# Reading the interface of a minibinder for a phosphoribosyltransferase domain protein

The target is a phosphoribosyltransferase domain-containing protein from Candidatus Nomurabacteria. Its site combines a largely hydrophobic helical surface with neighbouring strands and loops, bordered by charged side chains. The binder is a helical miniprotein of 67 residues.

Target sequence: MNDLNSIGQKVNQFVIEHQAELADFDLVIGVSRGGLIPAALIAAKLDKPLIAAYIDRQNKVYLDKPEWIKDKKVLLVDDICRTGLTLSLIKKLAEEASPSLLKTFTLFCLSKSSFKTDYTTIIETDIKLPWD

Starting binder sequence: SEEELEEKFEEIIRLLGEITNLSEEEERFVLALMKHIARSENPRLISDAMDVILFLLEKFKKQAEEQ

All structures and effects on binding here come from computation, not experiment. Each round changes the current lead, meaning the best binder so far.

## Round 1

Binder Ser40, in a loop, hydrogen-bonds to target Asp64. What does p.Ser40Asn do?

Result: Predicted affinity is much lower, and the change is dropped. The variant has no reliable placement on the target. Asparagine can also form hydrogen bonds, but it may be too long for this spot.

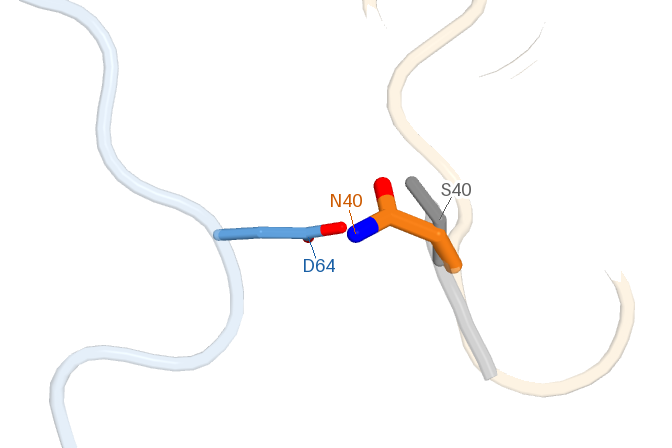
Binder p.Ser40Asn, overlaid on the earlier pose near target Asp64, with the old side chain gray, the new one orange and the target blue. Dashes in these pictures mark polar contacts in a single prediction; the description keeps to bonds found in a majority of the models.

## Round 2

Binder loop residue Glu41 forms a salt bridge with target Lys65, while Phe55 in helix 3 rests against target Ile37, Pro130 and Trp131. How does p.Glu41Asn + p.Phe55Val fare?

Result: The pair is predicted to be strongly deleterious and is discarded. The binder shifts, Asn41 finds no lasting partner, and Val55 keeps only target Trp131. Lost charge pairing and reduced hydrophobic coverage could both contribute.

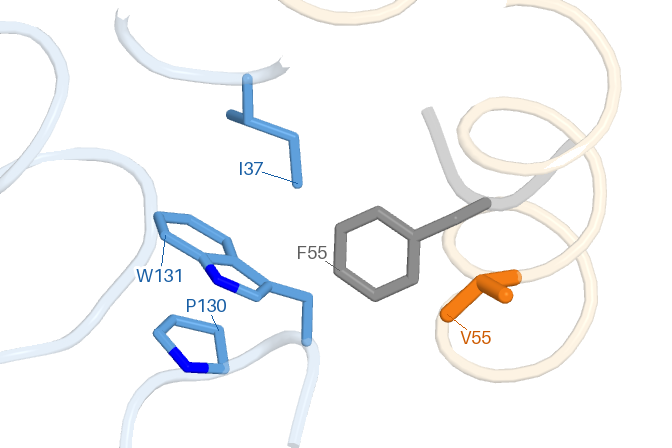
Binder p.Phe55Val with target Ile37, Pro130 and Trp131.

## Round 3

Binder Arg39 in helix 2 lies against target Trp68, and Ala49 in helix 3 grazes target Leu36. What follows from p.Arg39Tyr + p.Ala49Met?

Result: By the model, this variant is far less likely to bind, so the current lead stays. No dependable pose emerges. Either new side chain might crowd the interface, but their effects cannot be separated.

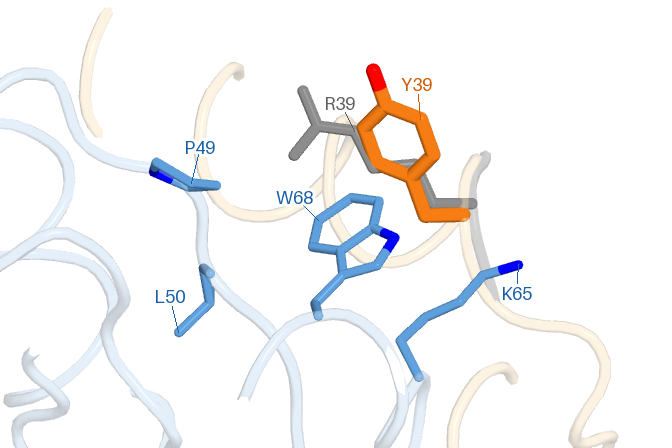
Binder p.Arg39Tyr, overlaid on the earlier pose, with target Pro49, Leu50, Lys65 and Trp68.

## Round 4

Binder Arg44 in helix 3 leans on target Tyr54 and hydrogen-bonds to it. What is the effect of reversing its charge with p.Arg44Glu?

Result: The change is expected to hurt greatly and is rejected. Glu44 keeps both interactions, yet binder Leu45 loses target Ala53, and binder Asp48 no longer nestles against target Ser32 and Arg33. A new negative charge one turn from Asp48 may unsettle this stretch of helix.

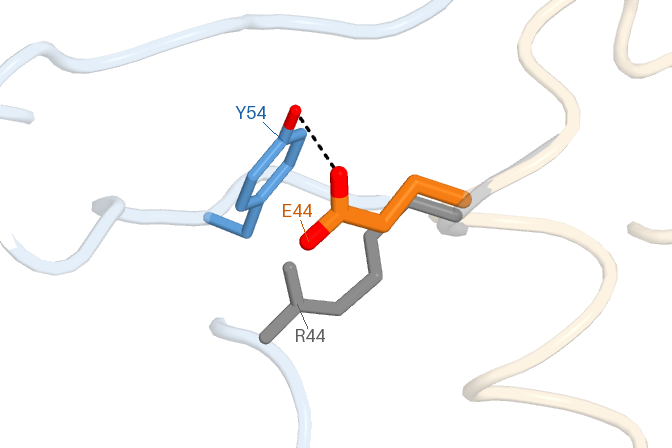
Binder p.Arg44Glu beside target Tyr54.

## Round 5

Binder Phe60 in helix 3 only brushes target Leu4. Does p.Phe60Leu matter?

Result: The predicted effect is strongly negative, so phenylalanine stays. Leu60 has no stable target contact, and distant interactions disappear, including the salt bridge from binder Glu41 to target Lys65. The ring may support the binder's own fold, since its slight target contact hardly explains the result.

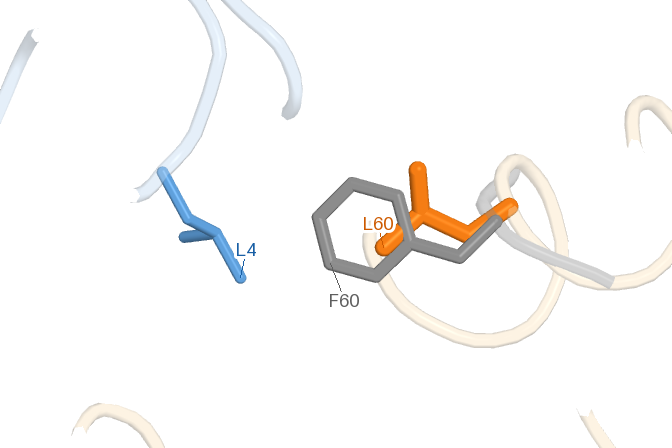
Binder p.Phe60Leu near target Leu4, with the old binder overlaid on the new pose.

## Round 6

Binder Ala32 in helix 2 lightly touches target Ala40, Ala44 and Leu50, while binder Arg44 engages target Tyr54. What happens with p.Ala32Asn + p.Arg44Glu?

Result: Predicted affinity is far lower, and neither change is kept. The model cannot place the binder with confidence. Asparagine may fit poorly among nonpolar neighbours, but round 4 suggests that Glu44 alone could account for the loss.

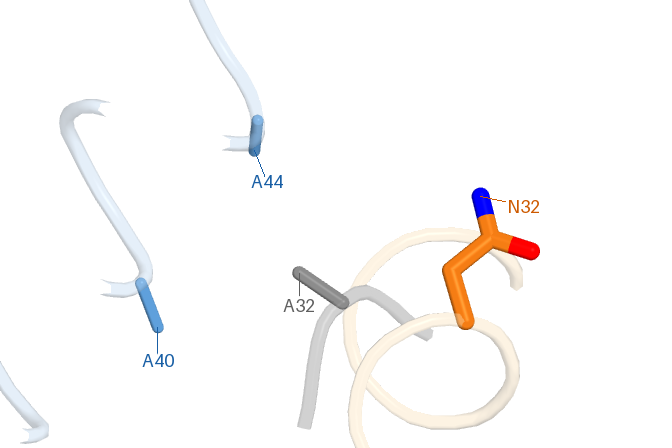
Binder p.Ala32Asn, overlaid on the earlier pose, with target Ala40 and Ala44.

## Round 7

Binder Arg39 in helix 2 contacts the indole of target Trp68. How does p.Arg39His compare?

Result: The variant is more likely to bind, by the model, and becomes the current lead. His39 also sits against target Trp68, so the contacts do not explain the gain. A compact, mostly uncharged ring may be more comfortable than arginine near target Lys65.

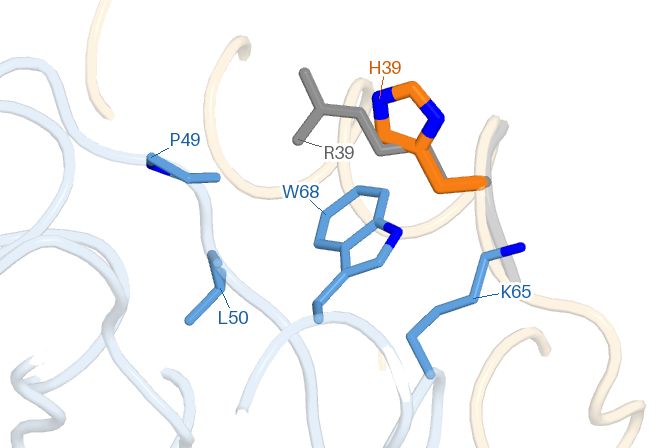
Binder p.Arg39His with target Pro49, Leu50, Lys65 and Trp68.

## Round 8

Binder His39 meets target Trp68, and Leu45 in helix 3 nestles among target Ala52, Ala53, Tyr54 and Asp64. What does p.His39Arg + p.Leu45Ala do?

Result: The pair is expected to hurt badly and is set aside. Arg39 still meets target Trp68, but Ala45 only skims target Ala52 and Asp64. Binder Asn42 gains a hydrogen bond to target Tyr54. Undoing round 7 probably costs something, and shortening leucine likely adds to that by leaving a gap over the target's strand.

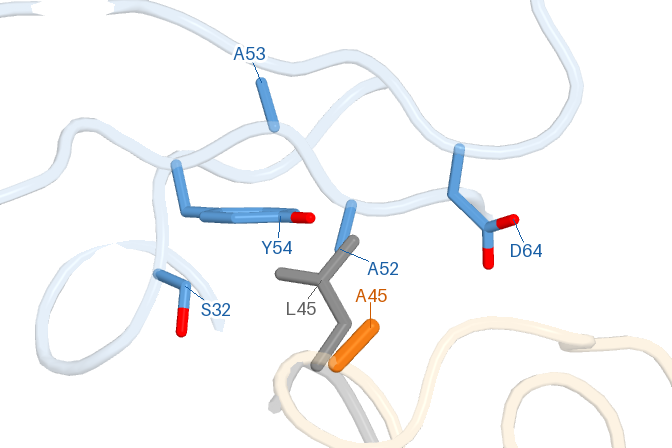
Binder p.Leu45Ala with target Ser32, Ala52, Ala53, Tyr54 and Asp64.

## Round 9

Binder Phe29 in helix 2 covers target Ile37, Ala40 and Leu41, and Leu56 in helix 3 touches target Leu4. How does p.Phe29Gln + p.Leu56Gln perform?

Result: By the model, binding is much less likely, and the current lead stands. No trustworthy pose is found. Polar amides are costly to bury without hydrogen-bond partners, so one or both glutamines probably suit this greasy surface poorly.

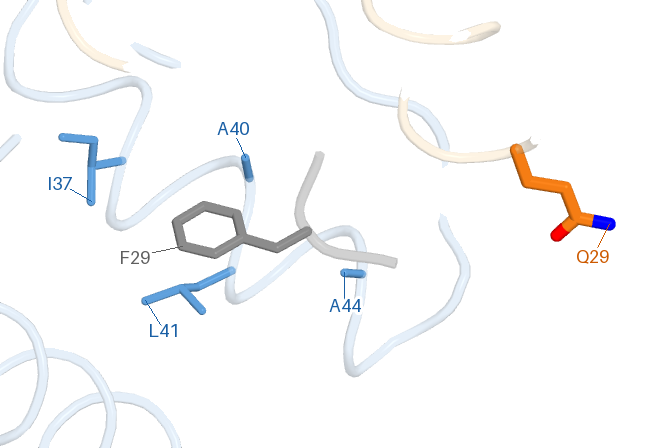
Binder p.Phe29Gln, overlaid on the earlier pose, with target Ile37, Ala40, Leu41 and Ala44.

## Round 10

Binder Glu25 in helix 2 forms a salt bridge with target Lys45, and binder Arg44 lies along target Tyr54. What comes of p.Glu25Leu + p.Arg44Glu?

Result: A strongly negative predicted effect rules out the pair. Leu25 touches target Leu41 and Lys45 without the charge pairing, while Glu44 holds no steady contact. Because Glu44 is already costly alone, little can be concluded about Leu25.

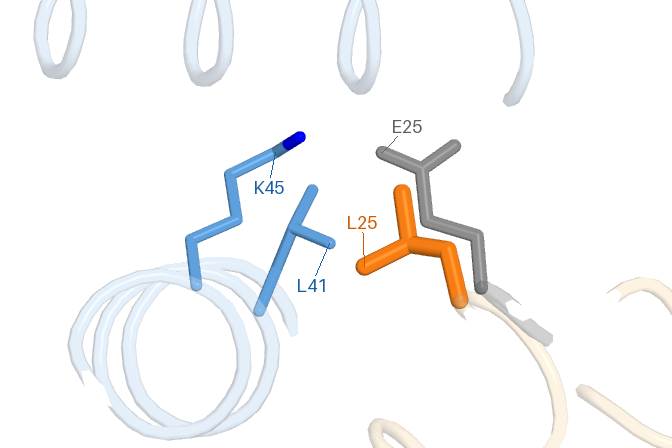
Binder p.Glu25Leu with target Leu41 and Lys45.

## Round 11

In binder helix 3, Phe55 spans target Ile37, Pro130 and Trp131, and Leu56 meets target Leu4. What is the effect of p.Phe55Leu + p.Leu56Tyr?

Result: The combination is predicted to be neutral and is not carried forward. Leu55 now contacts target Leu4, while Tyr56 reaches target Leu4 and Ile37. Binder Lys59 gains a hydrogen bond to target Asn5, and binder Phe29 loses target Ile37. Gains and losses seem to balance.

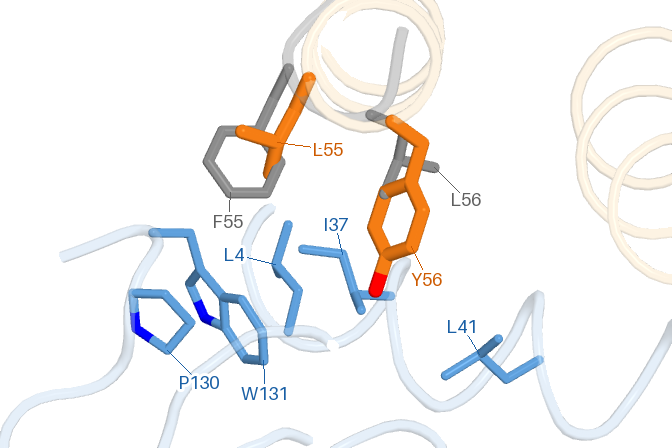
Binder p.Phe55Leu + p.Leu56Tyr with target Leu4, Ile37, Leu41, Pro130 and Trp131.

## Round 12

Binder Asp51 in helix 3 forms a salt bridge with target Arg33, one turn from where Phe55 meets target Ile37, Pro130 and Trp131. How does p.Asp51Thr + p.Phe55Tyr fare?

Result: Predicted affinity is about the same, and the current lead is retained. Thr51 rests against target Arg33, Tyr55 keeps target Ile37 and Trp131, and binder Glu41 adds a backbone hydrogen bond to target Asp64. The salt bridge appears replaceable, at least in this combination.

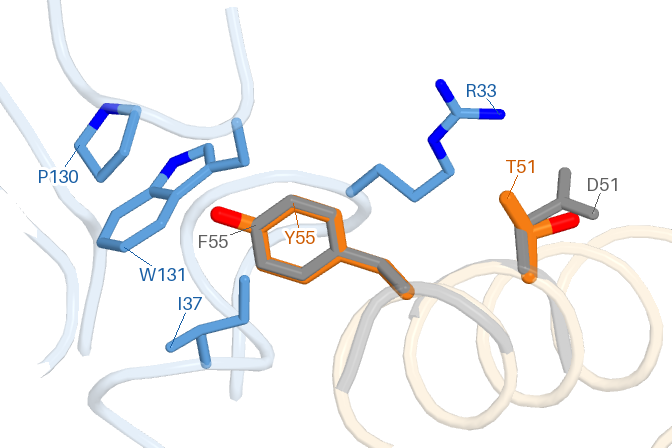
Binder p.Asp51Thr + p.Phe55Tyr with target Arg33, Ile37, Pro130 and Trp131.

## Round 13

Binder Phe55 still lies across target Ile37, Pro130 and Trp131. What does p.Phe55Leu do alone?

Result: It is predicted to be deleterious and is dropped. Leu55 retains only target Trp131, and binder Lys59 loses target Leu4. Leucine is probably too small to span the patch, which suggests that Tyr56 compensates for it in round 11.

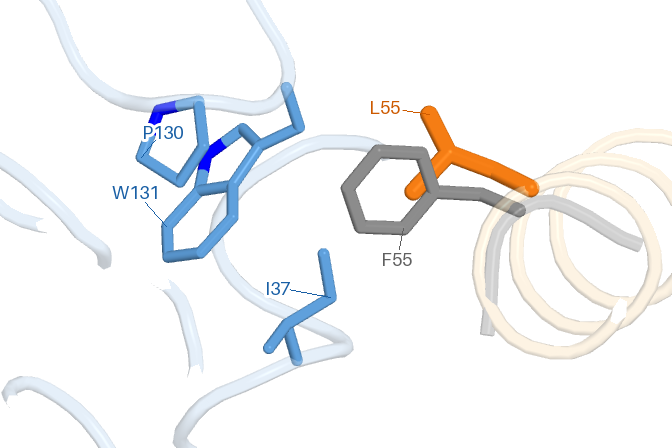
Binder p.Phe55Leu with target Ile37, Pro130 and Trp131.

## Round 14

Binder Lys59, late in helix 3, lies against target Leu4. What follows from p.Lys59Trp?

Result: The change is expected neither to help nor to hurt, so lysine stays. Trp59 touches target Asp3 as well as Leu4. At this edge of the site, the larger ring may remain too exposed to add much.

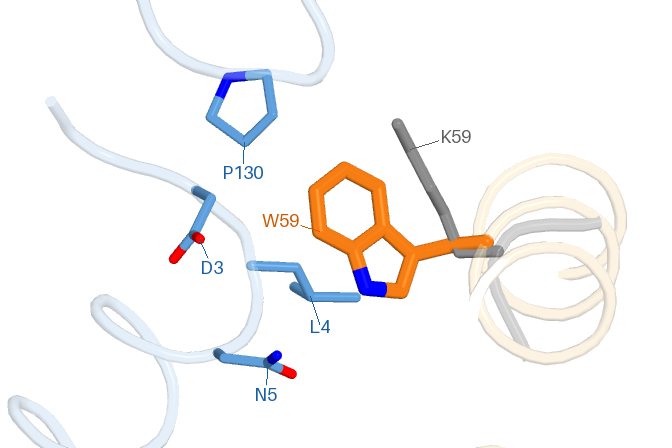
Binder p.Lys59Trp with target Asp3, Leu4, Asn5 and Pro130.

## Round 15

In binder helix 2, Arg28 touches target Ala44 and hydrogen-bonds to its backbone, while Phe29 covers target Ile37, Ala40 and Leu41. What happens with p.Arg28Lys + p.Phe29Trp?

Result: Predicted affinity is higher, and both changes enter the current lead. Trp29 keeps the old contacts, reaches target Leu4 and hydrogen-bonds to the backbone of target Ile37. Lys28 merely grazes target Ala44, and binder Glu25 gains contact with target Leu41. The broader indole and its NH donor offer a plausible explanation, although neither change is tested alone.

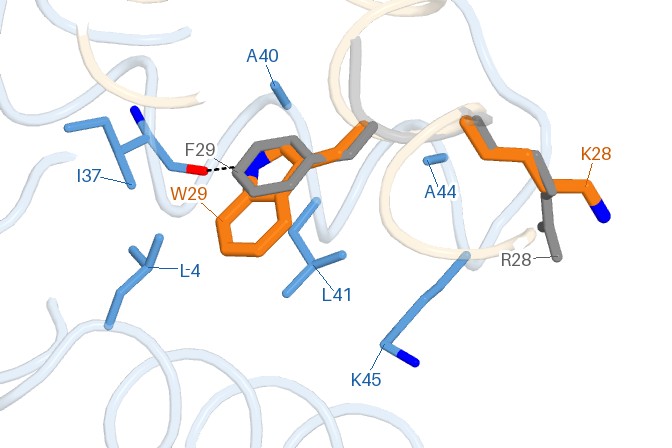
Binder p.Arg28Lys + p.Phe29Trp with target Leu4, Ile37, Ala40, Leu41, Ala44 and Lys45.

## Round 16

Binder loop residue Asn21 has no lasting target contact, whereas His36 in helix 2 lies over target Leu50, Ile51 and Ala52. How does p.Asn21Gly + p.His36Val compare?

Result: The predicted effect is neutral, and the pair is not adopted. Gly21 is likewise unengaged, and Val36 touches only target Leu50. Binder Glu41 loses its salt bridge to target Lys65, and binder Arg44 its hydrogen bond to target Tyr54. The contacts do not explain why these losses are tolerated.

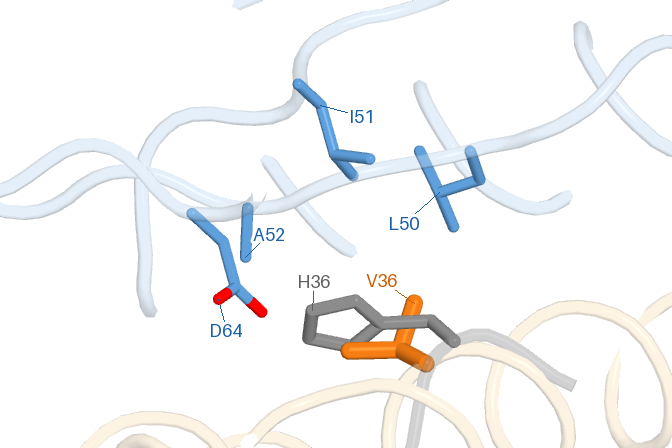
Binder p.His36Val with target Leu50, Ile51, Ala52 and Asp64.

## Round 17

In binder helix 3, Asp48 sits against target Ser32 and Arg33, hydrogen-bonding to the serine, and Leu56 meets target Leu4. What does p.Asp48Val + p.Leu56Ile do?

Result: The variant is far less likely to bind, by the model, and is discarded. Val48 keeps only target Arg33, Ile56 just skims target Leu4 and Ile37, and binder Arg44 loses its hydrogen bond to target Tyr54. Losing aspartate's polar anchor may matter, and both new residues are beta-branched, which tends to suit helices poorly.

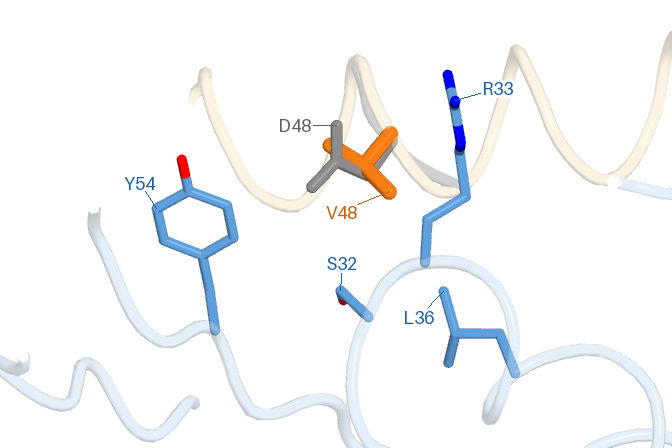
Binder p.Asp48Val with target Ser32, Arg33, Leu36 and Tyr54.

## The final design

The best design overall is the lead from round 15, carrying p.Arg28Lys + p.Phe29Trp + p.Arg39His. Its predicted affinity is higher than that of the starting binder, and its interface is modelled with confidence.

Final binder sequence: SEEELEEKFEEIIRLLGEITNLSEEEEKWVLALMKHIAHSENPRLISDAMDVILFLLEKFKKQAEEQ

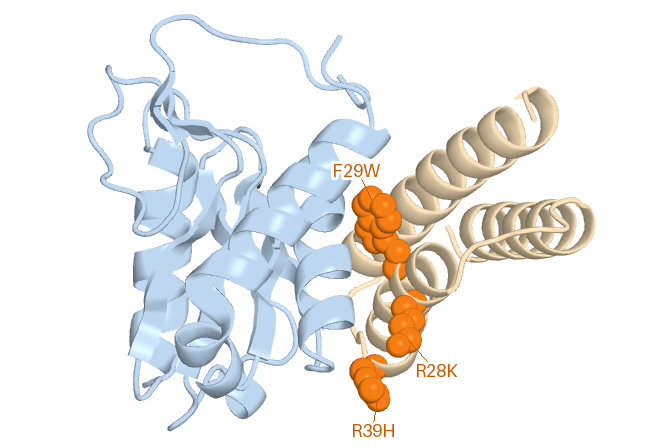
The final complex, with the target pale blue, the binder pale orange and the side chains that differ from the start as orange spheres.

## What this target wants from a binder

The predictions favor aromatic coverage of the hydrophobic surface around target Ile37. At binder position 29, tryptophan, introduced together with Lys28, supplies broad contact and a hydrogen bond to the target backbone. Position 55 suits phenylalanine, with tyrosine tolerated alongside Thr51. Beside target Trp68, histidine is preferred to arginine at binder position 39.

In the binder's loop and early helix 3, the predictions favor keeping a small Ser40 for target Asp64, Arg44 for target Tyr54, a full-sized Leu45 over the strand, and Asp48 for target Ser32 and Arg33. The evidence for Leu45 and Asp48 comes only from paired changes. Binder Phe60 is also worth keeping despite its slight contact, while positions 36, 51 and 59 appear more tolerant in the variants tried.

By the model, the binder changes to avoid are glutamate at 44, asparagine at 40, leucine at 60, glutamines at 29 and 56 together, and a smaller aliphatic residue at 55 without compensation nearby.